Substitutions in an antibody Fv against an iron-molybdenum cofactor biosynthesis domain

The surface covered by the antibody centred on a loop carrying charged and aromatic side chains, bordered by strands and a neighbouring loop. It belonged to a dinitrogenase iron-molybdenum cofactor biosynthesis domain-containing protein from Thermococcaceae, and the sequence may represent just one domain. All structures and binding effects here were computed, and only experiments could confirm them.

Target sequence: MHIVVATTRGGLDDFVSQHFGRAQTFTVVDVDESGNITDVRVVPNPAHSAPRAAGIQAAQFCIDNGANAVIAGTFGPNASQVLQTAGIKFISVPPMMTVEQAIKTFLHEEL

Starting Fv: VH: QVQLQESGPGLVAPSQSLSITCTVSGFSIINKDINWVRQPPGKGLEWLGMIINEVQKSYNSALKSRLSISKDNSKSQVFLKMNSLHTDDTARYYCARQRRAGLAYWGQGTTVTVSS VL: DIVLTQSPASLSASVGETVTITCRASGNIDNKLAWYQQKQGKSPQLLVYYASRLADGVPSRFSGSGSGTQYSLKINSLQPDDFGSYYCQHSYNLPSTFGGGTKLEIK

Here is the predicted structure of the unmutated complex.
Amino acid sequence: MHIVVATTRGGLDDFVSQHFGRAQTFTVVDVDESGNITDVRVVPNPAHSAPRAAGIQAAQFCIDNGANAVIAGTFGPNASQVLQTAGIKFISVPPMMTVEQAIKTFLHEEL
Amino acid sequence: QVQLQESGPGLVAPSQSLSITCTVSGFSIINKDINWVRQPPGKGLEWLGMIINEVQKSYNSALKSRLSISKDNSKSQVFLKMNSLHTDDTARYYCARQRRAGLAYWGQGTTVTVSS
Amino acid sequence: DIVLTQSPASLSASVGETVTITCRASGNIDNKLAWYQQKQGKSPQLLVYYASRLADGVPSRFSGSGSGTQYSLKINSLQPDDFGSYYCQHSYNLPSTFGGGTKLEIK
């Protein structure tokens, strides 16, 4: 399972970014069938500096990279529609939640 | 109990290389954000770099050509290497864990003197 | 790279006074700003993370504030144990940087 989390610096220890579309990076977390984290990668979000439609571009980037789920603080209406149409689960989390906490919370509810 | 402990060579000649080991206990370093910071005598803190894993690393922009950070998860160790040493590299070197937008856990540091 | 400008560079104050140290970032760091205290001969210690959250065991007379590019550390009722150096650091993106430091001396 590929879970994409909006971040700035990135990594399991970073906080989830409040805004999906203009997040500086995405932290991509791979999870096995038992719910164990098997890989962590931090990739630049190409939409961070987009002049317009950052939410749509960020959502398309997640689709193109095979995301099964996306986690951020908030999702704009355009990003939400793109992710929903693609059948990608998107989850809002409260402020000051780390990537690791958000992944564990998501997995506990899904598995 | 969380502990980070640096060990290094103490005294090193100019133009040679520096190797420092950070040994960690009390948490797993697997995919954790471990940072290196140095402090020259009487001066401020200077961020040197970080490692999460062998794919995800970053270095101080001015020093990146001379720095290498690596880790051995099975030994719970993180390594700093610096090449082409100058006397200005004389400093106390720290490893620290980045967590929740701060360096929450620090080692005691190890002093490295670069002198002929 | 984001540059942190810390002021003042040095500060003298008496026990019981209130002091404020500032940290200005060259770009938005979205509250990913930490404050550290370093006493002479010791490792730095985290005081504040995420601009305003006190680290465990830090006295409530310390407080952090700010947003965007402007941040402050306030120390109320200065104690003898509070003198030393103070540093801000951002963890918004990479590379991370520190401010230049503030040396707090007791009169």
């Amino acid at each position: 399972m590929h879970i994409v989390v909006a971040t700035t610096r990135g990594g399991l220890d970073d906080f989830v970014s409040q805004h999906f579309g203009r997040a500086q990076t995405f932290t991509v977390v791979d999870v096995d069938e038992s719910g164990n984290i098997t890989d962590v990668r931090v990739v630049p979000n190409p939409a961070h500096s987009a002049p317009r439609a950052a939410g749509i571009q960020a959502a398309q980037f997640c689709i193109d990279n095979g995301a099964n789920a996306v986690i951020a603080g908030t999702f704009g209406p355009n990003a939400s529609q793109v992710l929903q149409t693609a059948g990608i689960k998107f989850i809002s989390v409260p402020p000051m939640m780390t990537v690791e906490q958000a992944i564990k919370t998501f997995l506990h509810e899904e598995l | 109990q969380v502990q980070l402990q640096e060990s290094g060579p103490g005294l090193v000649a100019p133009s040679q290389s520096l190797s420092i080991t950070c040994t960690v206990s009390g948490f797993s370093i697997i995919n954790k954000d471990i940072n290196w910071v140095r402090q020259p005598p009487g001066k401020g803190l200077e961020w040197l770099g970080m490692i999460i894993n062998e794919v995800q690393k970053s270095y101080n922009s001015a020093l990146k050509s001379r720095l290498s950070i690596s880790k051995d998860n099975s030994k719970s160790q993180v390594f700093l290497k610096m090449n082409s040493l100058h006397t200005d590299d004389t400093a106390r070197y720290y490893c620290a864990r980045q967590r929740r937008a701060g360096l929450a856990y620090w080692g005691q540091g190890t002093t490295v003197t670069v002198s002929s | 790279d984001i540059v942190l400008t810390q002021s003042p560079a040095s500060l003298s104050a008496s026990v019981g006074e209130t002091v404020t140290i500032t940290c200005r970032a060259s770009g938005n760091i979205d509250n990913k700003l930490a404050w550290y205290q370093q006493k002479q001969g010791k490792s730095p210690q985290l005081l504040v993370y995420y601009a305003s959250r006190l680290a465990d065991g830090v006295p409530s007379r310390f407080s952090g504030s700010g947003s965007g590019t402007q941040y402050s550390l306030k120390i109320n009722s200065l104690q003898p144990d509070d003198f030393g150096s103070y540093y801000c650091q951002h963890s918004y993106n990479l590379p991370s940087t520190f401010g230049g430091g503030t040396k707090l001396e007791i009169k």

Heavy-chain and light-chain residues carry the prefixes H: and L:, and target residues have none. Numbering runs sequentially along each chain, without an antibody numbering scheme. Each trial was built on the best design so far and compared with it.

In the starting complex, R9 formed a salt bridge with H:D33 and a hydrogen bond with H:N35. The acidic D13 and D14 paired with H:R97 and L:K32, respectively, while F15 lay against H:R100, H:A101 and L:Y50.

The first trial, H:I52W in CDR-H2, made the Fv far less likely to bind, by the model. The isoleucine had only grazed G10 and G11, and the tryptophan variant could not be placed reliably on the target. A large indole may not fit so close to the loop's backbone.

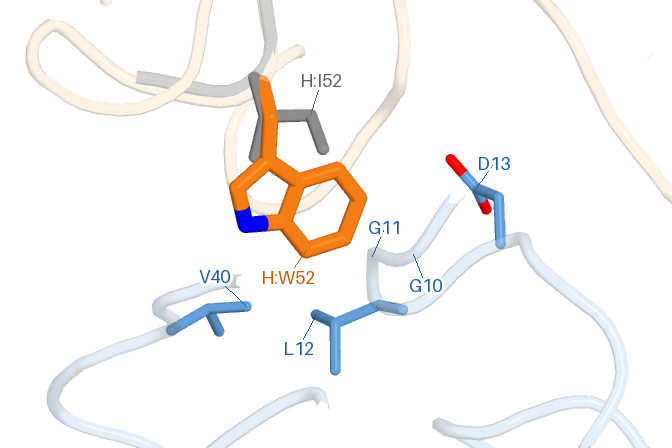
H:I52W near G10, G11 and D13, with the variant laid onto the earlier design's pose, the old side chain in gray, the new one in orange and target residues in blue. The close-ups each come from a single predicted structure, whose polar contacts are dashed; the discussion ignores those that don't recur across predictions.

With L:Y92L in CDR-L3, binding was predicted to be far less likely. The tyrosine had rested against T8 and Q24, with its backbone hydrogen-bonded to T8 and R9. Leucine retains the same backbone groups, yet no dependable binding arrangement emerged, suggesting that the flat ring helped seat this loop.

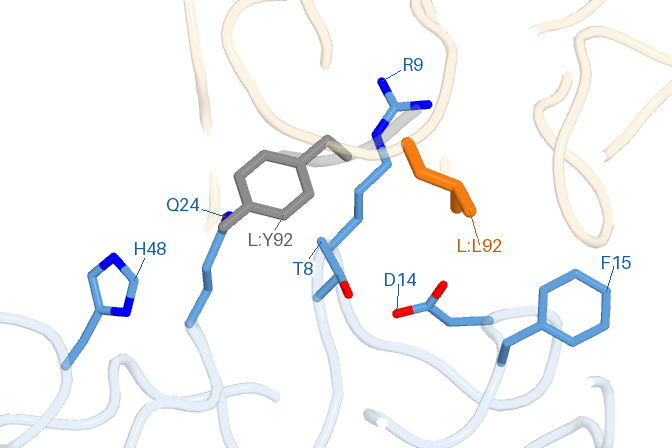
L:Y92L with target residues T8, R9 and Q24.

L:R53K in CDR-L2 left the design less likely to bind in the model. Arginine had lain against M96, and with lysine the placement of the Fv became uncertain. Since both are positively charged, arginine's longer reach or flat guanidinium group may have been what suited the methionine.

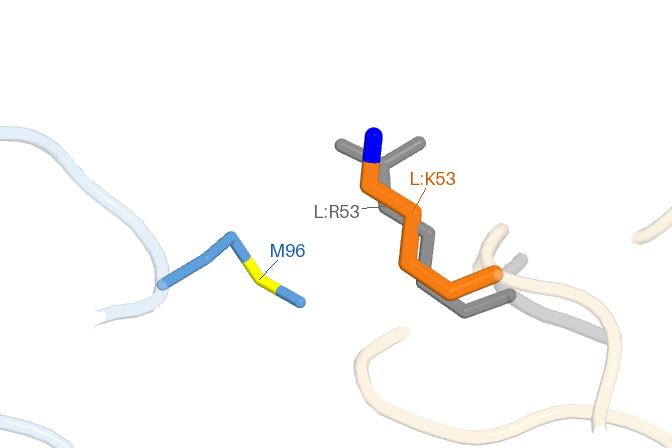
L:R53K beside target residue M96.

The model rated H:N35S, in CDR-H1, far less likely to bind. Asparagine had hydrogen-bonded to R9, whereas the serine variant gave no trustworthy complex. Serine is also polar, but was probably too short to hold the arginine in the same way.

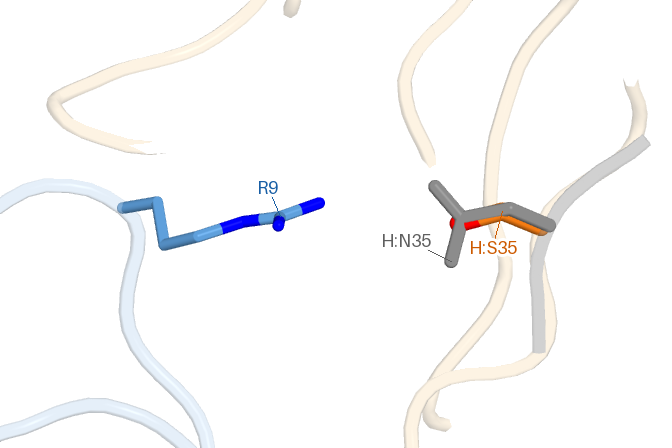
H:N35S beside target residue R9.

L:L94V in CDR-L3 made binding more likely, by the model. Valine sat against R9 as leucine had, and the neighbouring L:N93 lost its close contact with Q24. These contacts did not explain the gain, although a more compact side chain may have fitted better beside R9. The substitution was carried forward.

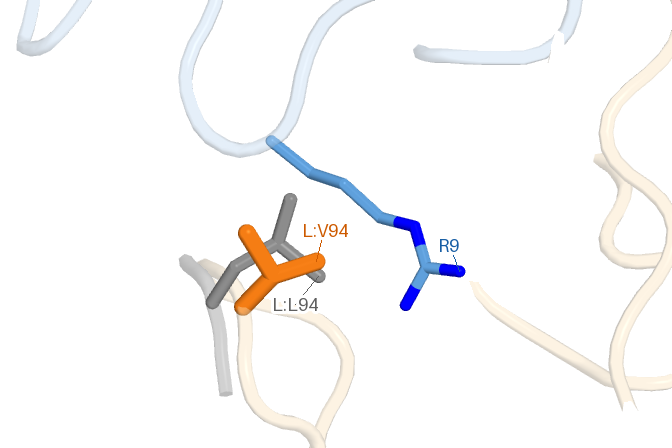
L:L94V beside target residue R9.

After H:A101L in CDR-H3, the Fv was predicted to be far less likely to bind. Alanine's methyl group had touched F15, but the leucine variant had no well-defined position on the target. Although leucine often suits an aromatic partner, there was perhaps too little room for it here.

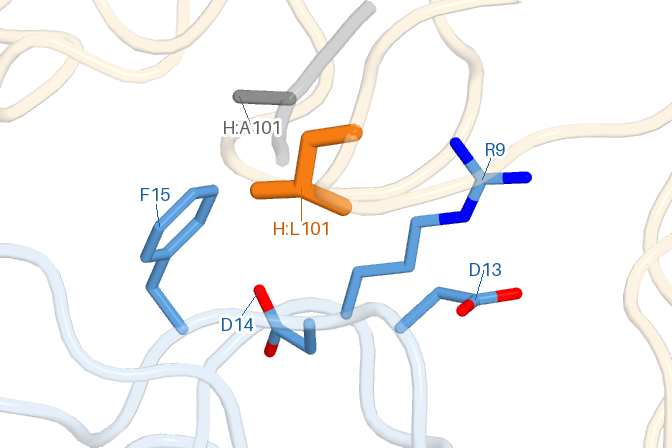
H:A101L with F15 and nearby target residues R9, D13 and D14.

H:K32R in CDR-H1 produced a design far more likely to bind, according to the model. Lysine had only brushed D13 and E100, whereas arginine formed salt bridges with both. Its guanidinium group can donate hydrogen bonds in several directions, which plausibly let it span these carboxylates. This became the best design so far, containing H:K32R/L:L94V.

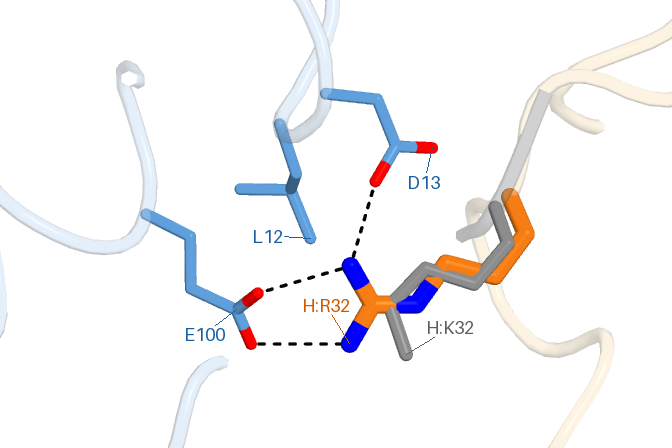
H:K32R with target residues L12, D13 and E100.

The next trial, L:Y92F, came out less likely to bind in the model. By this stage the tyrosine also made a hydrogen bond to Q24. Phenylalanine, lacking the hydroxyl, lost that bond while preserving the backbone hydrogen bonds and the contact with T8 and Q24. The hydroxyl therefore seemed useful in this particular design.

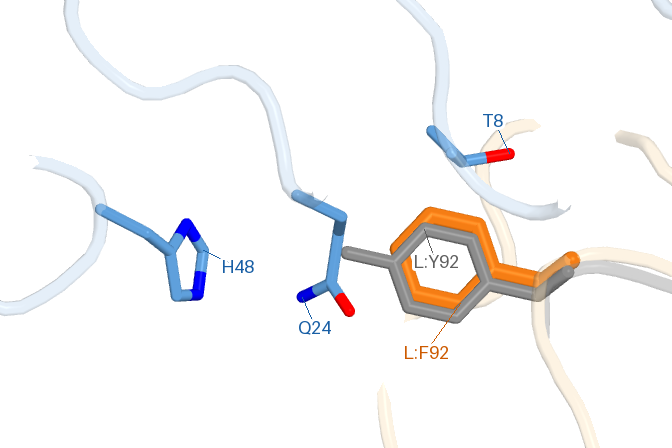
L:Y92F with target residues T8, Q24 and H48.

For H:A101V, the prediction was that binding was far less likely. Valine still met F15, but H:R99, in the same loop, lost its contact with D13. Taken with the leucine result, this suggested that extra bulk at H:101 disturbed the fit of CDR-H3.

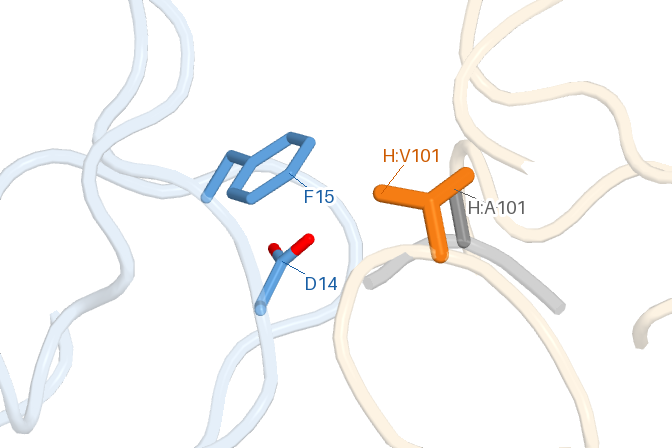
H:A101V with target residues D14 and F15.

H:R32M was far less likely to bind, by the model. Methionine, long but uncharged, gave up the salt bridges with D13 and E100 and made only glancing contact with D13. Elsewhere, H:N31 came against L12 and H:R99 gained a salt bridge with D13, but these apparently did not compensate.

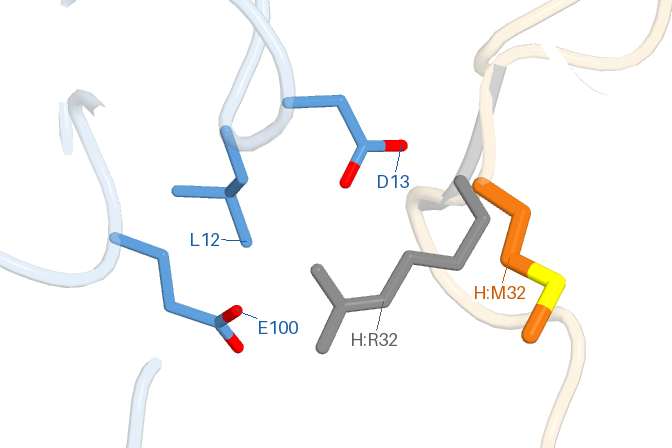
H:R32M with target residues L12, D13 and E100.

With H:R32Y, the model judged binding far less likely. Tyrosine lay against L12 and E100 and hydrogen-bonded to E100, but the salt bridges were gone, as was the contact between H:R99 and D13. A neutral ring seemed a poor substitute for a positive group at this acidic patch.

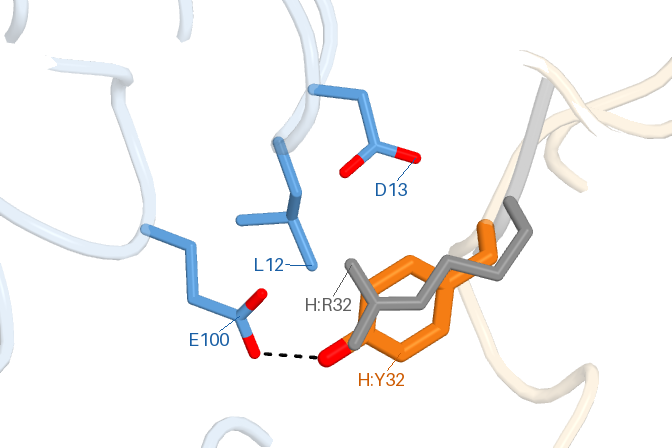
H:R32Y with target residues L12, D13 and E100.

The paired substitution H:R32K/H:A104L was predicted to be far less likely to bind. It removed the arginine that bridged D13 and E100 and enlarged a CDR-H3 residue with no consistent target contact, leaving the complex poorly defined. The earlier comparison of lysine with arginine suggested that the reversion could account for much of the loss, while the effect of H:A104L alone remained unknown. The best design so far was still H:K32R/L:L94V.

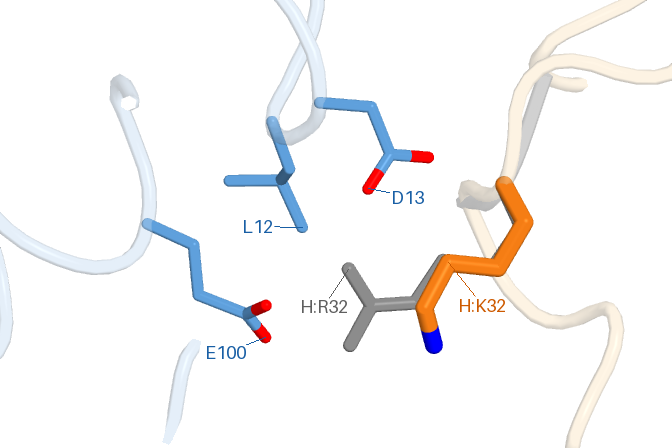
The H:R32K substitution with target residues L12, D13 and E100.

H:Q56Y/L:N93D made the Fv more likely to bind, by the model. In CDR-H2, glutamine had touched V42 and hydrogen-bonded to its backbone. Tyrosine stayed against V42 but hydrogen-bonded to the backbone of R9 instead, linking the strand to the central loop. In CDR-L3, aspartate only skimmed R9 and Q24, as asparagine had, though its negative charge might complement R9 from a distance. Both substitutions were carried forward, and neither could be credited separately.

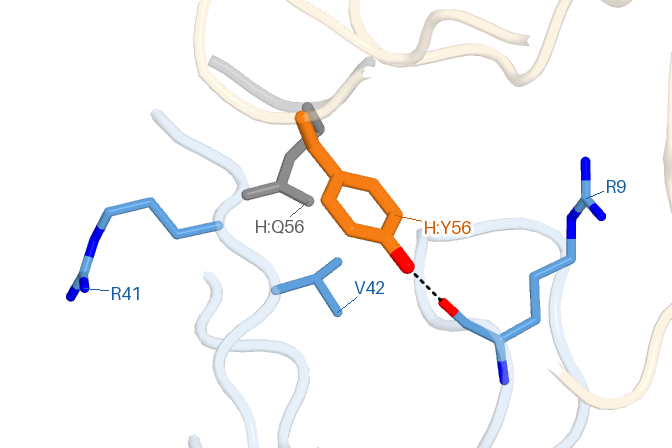
The H:Q56Y substitution with target residues R9, R41 and V42.

Tried on this updated design, L:Y92F was about as likely to bind as its parent, by the model. The hydrogen bond to Q24 again disappeared while the ring and backbone contacts persisted. The contacts did not explain why the same loss mattered less now, but the hydroxyl's value appeared to depend on the rest of the design. Tyrosine was kept.

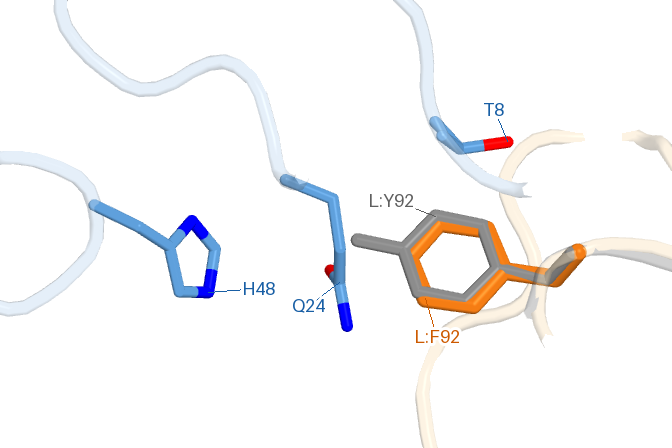
L:Y92F in the updated design, with target residues T8, Q24 and H48.

L:D93G left the predicted likelihood of binding essentially unchanged. Aspartate had been at the fringe of R9 and Q24, and glycine remained marginally near R9 alone. The acidic side chain thus seemed dispensable, which pointed indirectly to H:Q56Y as the source of the earlier paired gain. Aspartate stayed in place.

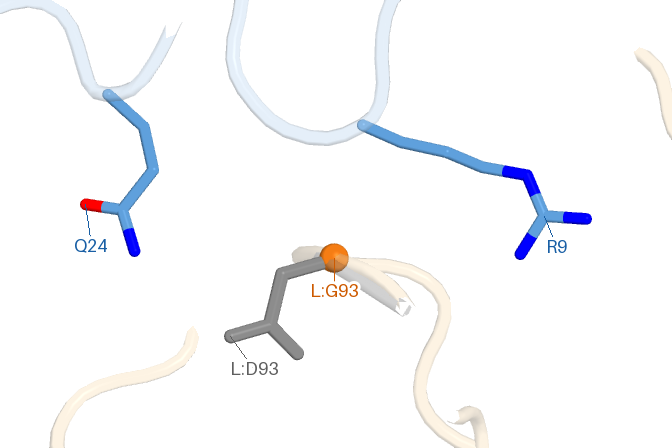
L:D93G with target residues R9 and Q24.

The best design overall carried H:K32R/H:Q56Y/L:N93D/L:L94V. By the model it was far more likely to bind than the starting Fv, and its interface was predicted with confidence.

Final Fv: VH: QVQLQESGPGLVAPSQSLSITCTVSGFSIINRDINWVRQPPGKGLEWLGMIINEVYKSYNSALKSRLSISKDNSKSQVFLKMNSLHTDDTARYYCARQRRAGLAYWGQGTTVTVSS VL: DIVLTQSPASLSASVGETVTITCRASGNIDNKLAWYQQKQGKSPQLLVYYASRLADGVPSRFSGSGSGTQYSLKINSLQPDDFGSYYCQHSYDVPSTFGGGTKLEIK

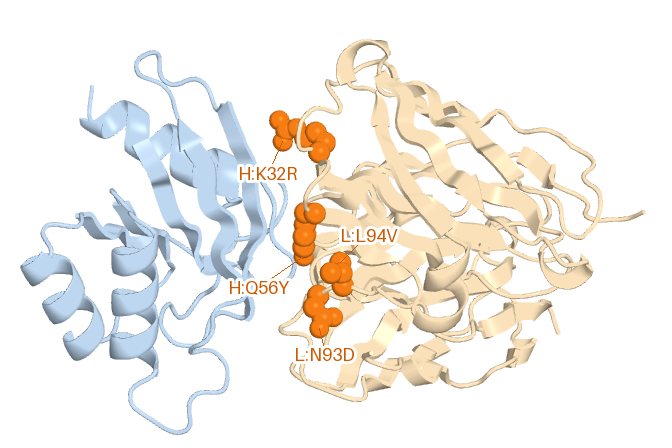
The whole final complex, with the target in pale blue, the Fv in pale orange and side chains that differ from the start as orange spheres.

The predictions favored a binder that met the charges of the target's central loop with well-placed partners. D13 and E100 were best served by arginine at H:32, where lysine, methionine and tyrosine all fared far worse. R9 was held by the acid of H:D33 and the amide of H:N35, with valine preferred to leucine beside it at L:94. H:R97 and L:K32 supplied further salt bridges to D13 and D14, although they, like H:D33, were never varied.

Around this core, the predictions favored a small alanine at H:101 against F15, arginine at L:53 against M96, and an aromatic ring at L:92 against T8 and Q24, with tyrosine the safer choice. Tyrosine at H:56 probably helped by engaging V42 and the R9 backbone, while L:93 tolerated the loss of its side chain. The changes to avoid, by the model, were added bulk at H:52 or H:101, serine at H:35, lysine at L:53, leucine at L:92 and giving up the arginine at H:32.